User: Which surface of the phosphocarrier protein HPr does this 72-residue minibinder cover?

Target: MISYKYVVSDKQGLHATNAMSLCRAASDYESSITLKGERKSADCKNVLALMSLGARQGECLELLVEGPDEDQAAGFLQGLMRTIL

Starting binder: SNHGAAPASAFLSPRQIRAQMRELHRALEQEVGEYSADELVDILERVRREFPNAAPEDVEAIARVVRAKQNQ

The predicted pose of the binder on its target:
């Protein structure tokens, strides 16, 4: 299991456009991929769950990746989050 | 917008908005079993707020999925 903590920098937080980008990327991997917020967690392969997380600018999210391809998935998603979130 | 911060969709073309709305609709149809009716109502409310310029037929497609769940 790989854990990565990221502070949301996007002024609009986690919204439909960046949630779709995360979901599309996460869905390419076999690993379980979860984004944990202050009050609830979201399956990163589920765009609706990501939108419902409601993360705002300045909130710290924890990416949790566990599975056979967890190294590749975590590496790519960490970079993606820094780019779009 | 007059609400302090414009939604991200305000910077999208009509074609991009339509594509994103269709992707959301497809996700809802595929994943409706993963959500309660209350959760789907909340998602619809956010969709309406985040996509104020979405075509009415695209919003209605999503609303129809929500209504179907409420009737189960």
């Amino acid at each position: 299991m790989i854990s990565y903590k990221y502070v949301v920098s996007d002024k609009q937080g986690l919204h439909a456009t960046n949630a779709m980008s995360l979901c599309r990327a996460a869905s390419d991997y076999e690993s379980s991929i979860t984004l944990k917020g202050e009050r609830k967690s979201a399956d990163c392969k589920n765009v609706l769950a990501l939108m419902s997380l409601g993360a705002r600018q300045g909130e710290c999210l924890e990416l949790l990746v566990e599975g056979p391809d967890e190294d590749q998935a975590a590496g790519f998603l960490q970079g993606l989050m820094r780019t779009i979130l | 917008s007059n609400h302090g911060a414009a939604p991200a969709s305000a910077f999208l073309s009509p074609r991009q908005i339509r594509a994103q709305m269709r992707e959301l609709h497809r996700a809802l149809e595929q994943e409706v079993g993963e959500y309660s009716a209350d959760e789907l109502v909340d998602i619809l409310e956010r969709v309406r707020r985040e996509f104020p310029n979405a075509a009415p037929e695209d919003v209605e497609a999503i609303a129809r999925v929500v209504r179907a769940k409420q009737n189960q």

Model: It covers two neighbouring, largely helical stretches of the target, one bearing H15, A16, T17, M20 and R24, the other N46, L48 and M51. Two binder helices and nearby loops lie across them. None of these binders has been made or assayed, so all structures and outcomes are predictions. Each variant adds mutations to the best binder so far, the parent.

User: Binder Q20, in helix 1, hydrogen-bonds to target T17 and packs against T17 and M20. Binder E50, in helix 2, bonds to the target's A16 backbone. Say we introduce Q20N/E50Q: gain, loss, or no real change?

Model: A large predicted loss. The model cannot place this variant reliably, so its contacts are unknown. Shortening one side chain or neutralizing the other could be responsible.

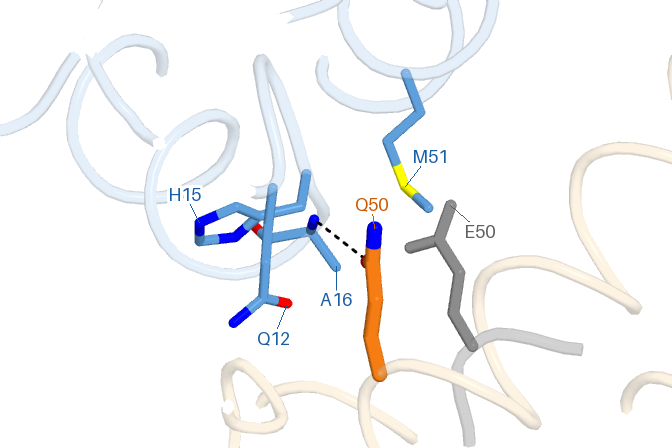
E50Q near target Q12, H15, A16 and M51, with the old side chain gray, the new one orange and target residues blue. The close-ups each come from a single predicted structure, whose polar contacts are dashed; the text follows the consensus of the predictions, so the two can differ.

User: Does Q20H/E29R reduce affinity? It replaces the same partner of target T17, plus a helix 1 glutamate with no stable contact.

Model: Yes, predicted affinity decreases. Again no dependable pose emerges, which leaves the cause open.

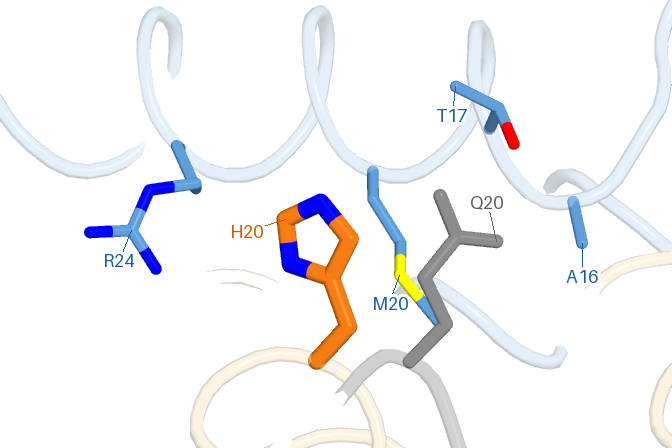
Q20H beside target A16, T17, M20 and R24.

User: In the binder's opening loop, the A6 backbone bonds to target Q12, and A8 rests on target H15. Would A6D/A8K bind more strongly or more weakly?

Model: Neither; the prediction is comparable. D6 loses hold of the target, while K8 keeps the packing and adds a salt bridge to target D10. These changes may offset each other or simply matter little.

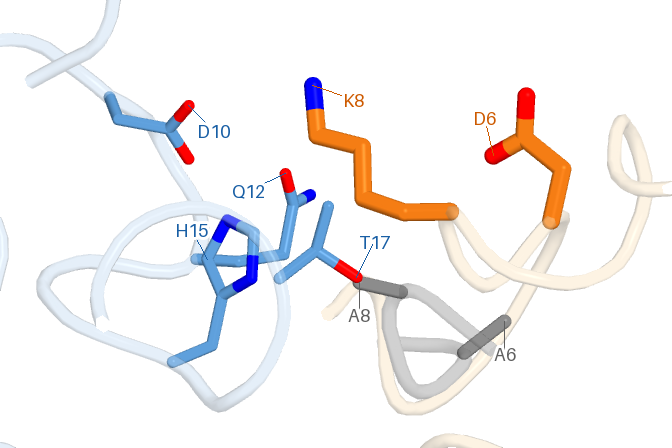
A8K and A6D with target D10, Q12, H15 and T17.

User: A8T/F11L alters that alanine on target H15 and a loop phenylalanine that grazes target Q12. Beneficial, detrimental, or neutral?

Model: Neutral, as modelled. Neither new residue touches the target consistently, suggesting that these loop contacts are dispensable.

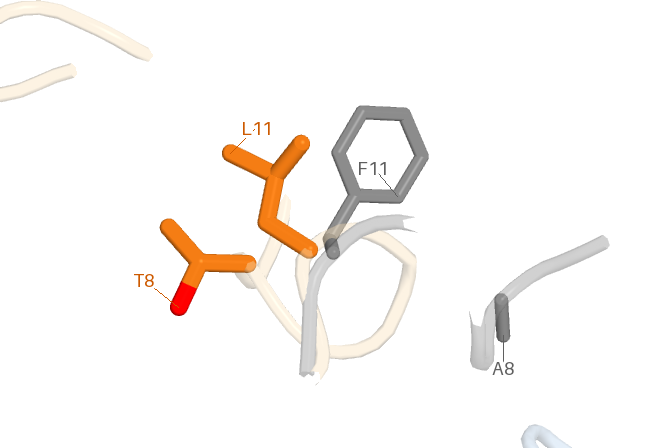
A8T and F11L, with the old binder overlaid on the new pose and no target residue close enough to draw.

User: Suppose A6H/Q20Y replaces the residues bonded to target Q12 and T17. Gain, loss, or no real change?

Model: No real change is predicted. H6 makes no lasting contact, while Y20 lies against target M20 and R24 and hydrogen-bonds to S21. Binder E23 loses its salt bridge to target R24, so the new interactions may only replace the old.

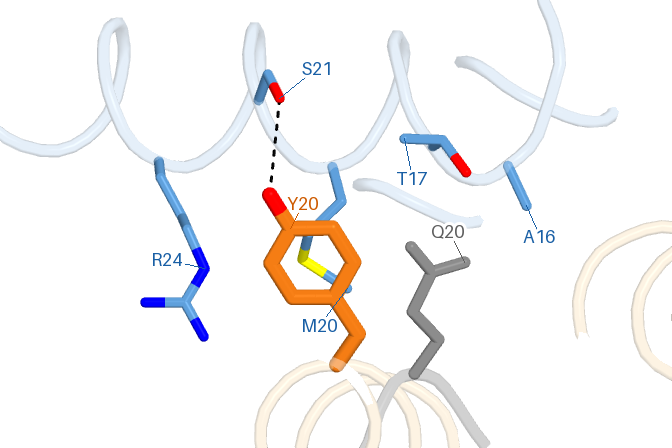
Q20Y among target A16, T17, M20, S21 and R24.

User: Binder L28, in helix 1, packs against target L48. Does changing it along with the T17-bonded glutamine, as Q20T/L28M, reduce affinity?

Model: No, computed affinity seems steady. T20 touches target M20 and hydrogen-bonds to R24, and M28 stays on target L48. Binder position 20 can apparently trade one polar partner for another.

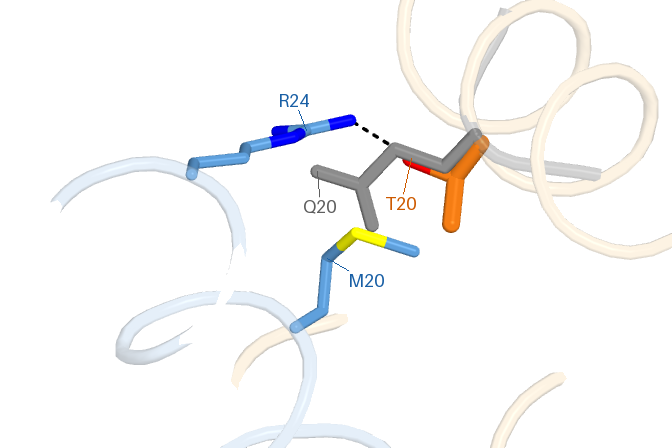
Q20T with target M20 and R24, the old binder overlaid on the new pose.

User: F11G/L28F changes the residue grazing target Q12 and the leucine on target L48. Stronger or weaker?

Model: Much stronger in the prediction, and this becomes the parent. G11 has no stable contact, F28 sits on target L48, and binder L24 shifts from target V47 to A16. The broad aromatic ring plausibly covers the target's leucine better, though the glycine may also contribute.

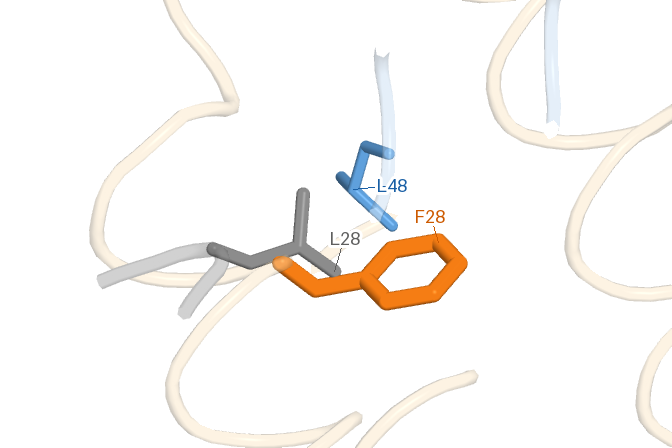
L28F against target L48.

User: In this parent, E50 hydrogen-bonds to target H15 and T17 and to the backbone of A16 and T17. F28 covers target L48. How would you label F28L/E50D?

Model: Strongly detrimental to predicted binding. L28 still meets target L48. D50 packs against target H15 and A16 but keeps only the bond to the A16 backbone. Aspartate is probably too short for the full network, and losing the ring may add to the cost.

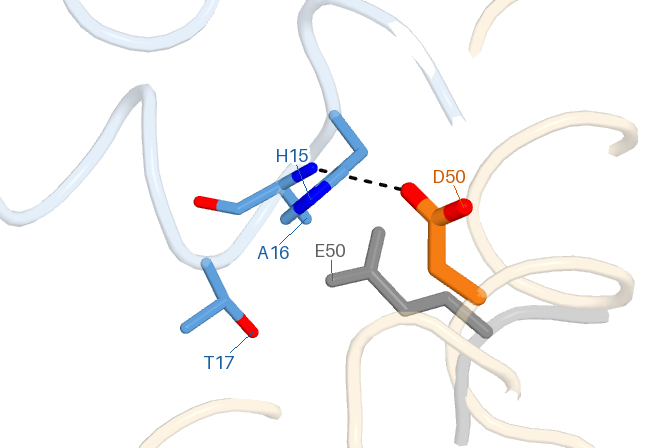
E50D beside target H15, A16 and T17.

User: Say we make P7S/E50V, changing a loop proline without stable contacts and the glutamate in that network. Gain or loss?

Model: A large computed loss, with no trustworthy pose. Valine's side chain cannot hydrogen-bond, which makes it the likelier cause.

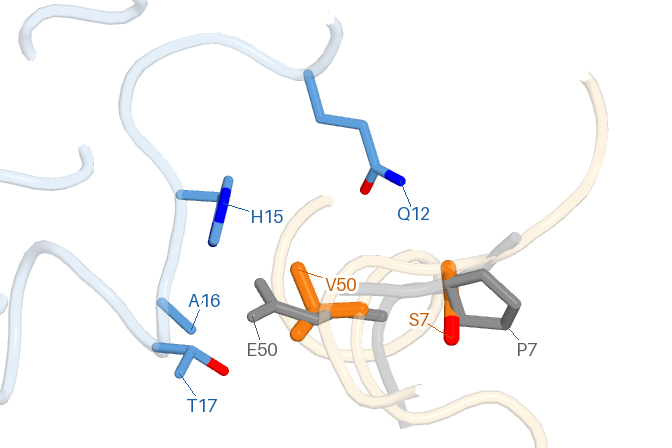
E50V and P7S near target Q12, H15, A16 and T17.

User: Binder V47, in helix 2, brushes target M51, and F51 in the following loop rests on target A16. Does V47A/F51V reduce affinity?

Model: Yes, predicted affinity falls sharply. A47 only skims target A16 and M51, and V51 loses steady contact. Binder E23, L24 and I43 also lose packing, so the two larger side chains may support the surrounding interface.

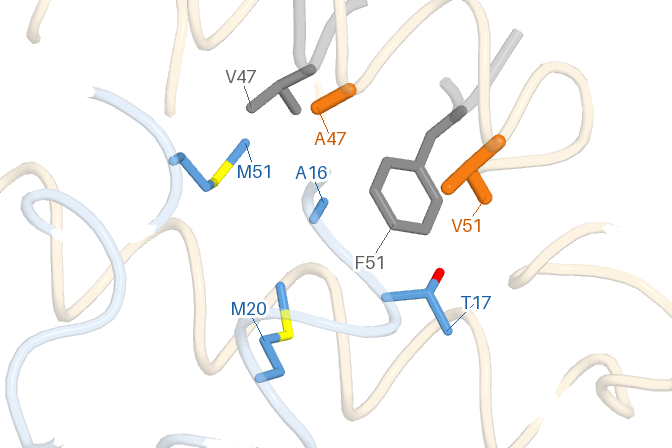
F51V and V47A with target A16, T17, M20 and M51.

User: Binder E31, in helix 1, touches target N46 and L48. Binder I43, in helix 2, touches target L48 and M51. Is E31S/I43L stronger or weaker?

Model: Stronger, by prediction, and both mutations carry forward. S31 touches only target L48, while L43 keeps both partners. Leucine's shape may suit this hydrophobic patch, or a small neutral residue may sit beside it more comfortably than glutamate. The contacts do not settle which.

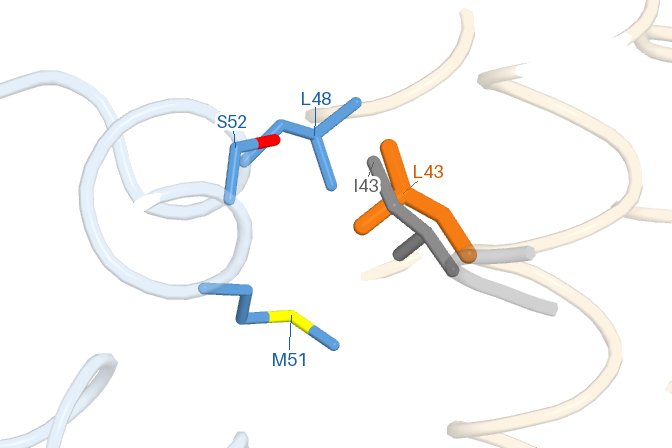
I43L beside target L48, M51 and S52.

User: Binder A5 has no steady partner, while Q20 bonds to target T17 and leans on M20. Which label fits A5G/Q20F?

Model: Detrimental, as computed. G5 stays free, and F20 packs against target T17, M20 and R24 without a hydrogen bond. The tolerated tyrosine and threonine each made one, so its absence may matter, although the loop mutation cannot be excluded.

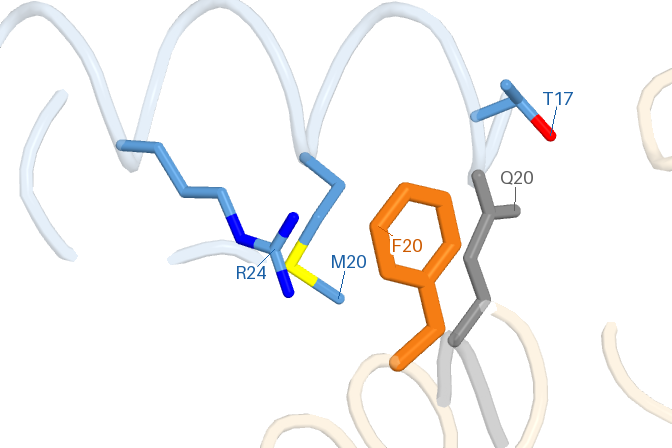
Q20F against target T17, M20 and R24.

User: Neither V32 in binder helix 1 nor R49 in helix 2 consistently touches the target. Does V32A/R49D bring a gain, a loss, or no real change?

Model: A predicted gain, making this the parent. Neither new residue engages the target either. Binder R46 gains packing on target M51, and binder F51 leaves target A16, but that hardly explains the result. An indirect effect of charge or helix packing is possible.

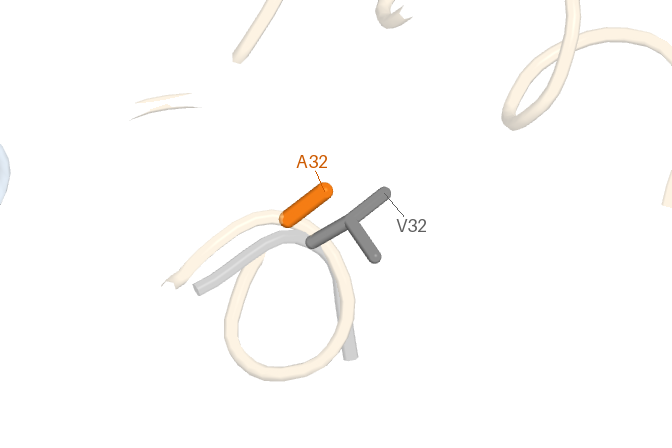
V32A, with no target residue near enough to draw.

User: Binder R46, in helix 2, both lies against target M51 and bonds to its backbone. Binder P7 now grazes target Q12. Does P7N/R46Y reduce affinity?

Model: Yes, modelled affinity drops greatly. The N7 backbone bonds to target Q12, and Y46 packs against target H15 and M51 while bonding to the L14 backbone. These additions may not make up for arginine's long reach to the target's M51 backbone.

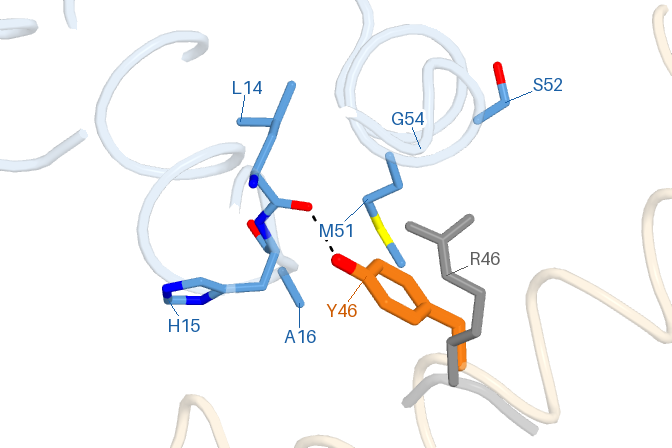
R46Y among target L14, H15, A16, M51, S52 and G54.

User: Would P7S/E50D be stronger or weaker? It changes that proline and the glutamate bonded to target H15, A16 and T17.

Model: Weaker, in the prediction. S7 has no stable contact, and D50 again retains only its bond to the target's A16 backbone, along with some packing. The charge is unchanged, which points to reach.

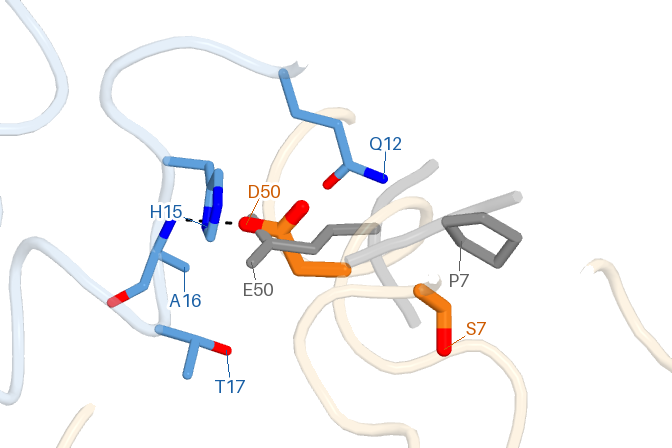
E50D and P7S near target Q12, H15, A16 and T17.

User: Choose a label for R46M/V47E, which replaces the arginine bonded to target M51 and the valine brushing it.

Model: Detrimental to expected binding. M46 keeps the packing but loses the backbone bond, and E47 finds no steady partner. Either the missing bond or a charge beside a hydrophobic patch could account for it.

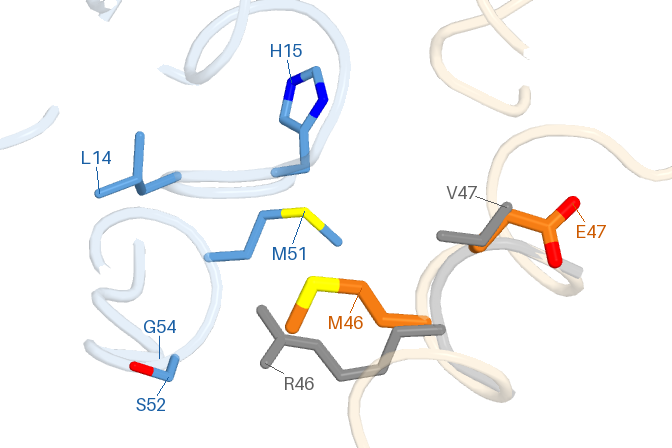
R46M and V47E with target L14, H15, M51, S52 and G54.

User: Binder A8 rests on target H15. Binder E23, in helix 1, packs against target M20 and forms a salt bridge with R24. With A8K/E23M, gain or loss?

Model: A predicted loss. K8 keeps target H15 and again pairs with D10, while M23 touches target M20 and R24 without a salt bridge. Since A8K appears in an earlier neutral variant, losing the glutamate's charge is the likelier cause.

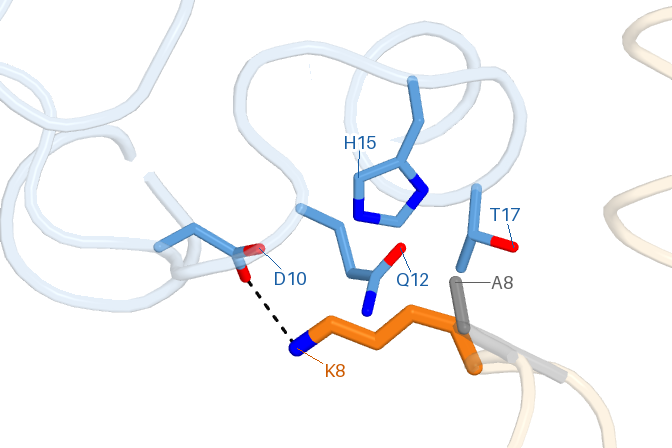
A8K near target D10, Q12, H15 and T17.

User: Binder L40, in helix 2, only skims target L48. Does L40I/E50D, which also shortens the glutamate at target H15 to T17, reduce affinity?

Model: Yes, computed affinity decreases. I40 remains marginal, and D50 holds only target A16. All the aspartate variants fare worse, and the steeper fall with F28L hints that the ring matters too, although the parents differ.

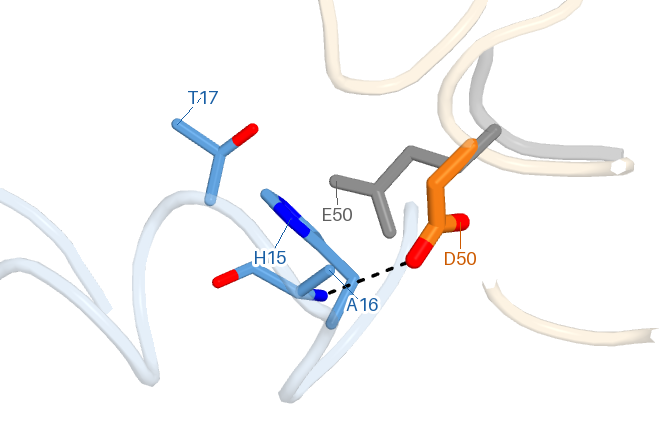
E50D with target H15, A16 and T17.

User: Which design ranks best overall, and what does this target want?

Model: The best carries F11G/L28F/E31S/V32A/I43L/R49D. Its predicted binding is far better than the starting binder's, and its interface is modelled with confidence.

Final binder: SNHGAAPASAGLSPRQIRAQMRELHRAFEQSAGEYSADELVDLLERVRDEFPNAAPEDVEAIARVVRAKQNQ

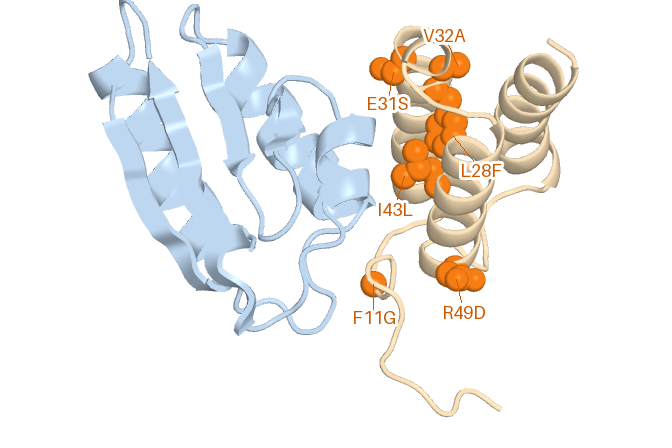
The final complex, with the target pale blue, the binder pale orange and side chains that differ from the start as orange spheres.

The predictions favor hydrophobic cover for target L48 and M51. Binder F28 and L43 supply it, with A27, S31 and Y35 around them, while binder L24 covers target A16 and M20. Because the mutations come in pairs, individual credit remains an inference.

They also favor polar side chains with enough reach: glutamate at binder position 50 for target H15 to T17, arginine at 46 for the target's M51 backbone, and probably glutamate at 23 for target R24. Binder position 20 accepts glutamine, tyrosine or threonine, each making a hydrogen bond, but the asparagine and histidine variants suggest that polarity alone is no guarantee.

Avoid shortening or neutralizing binder E50, replacing R46, or shrinking V47 and F51 together. Extra contacts from the binder's opening loop bring no evident predicted benefit.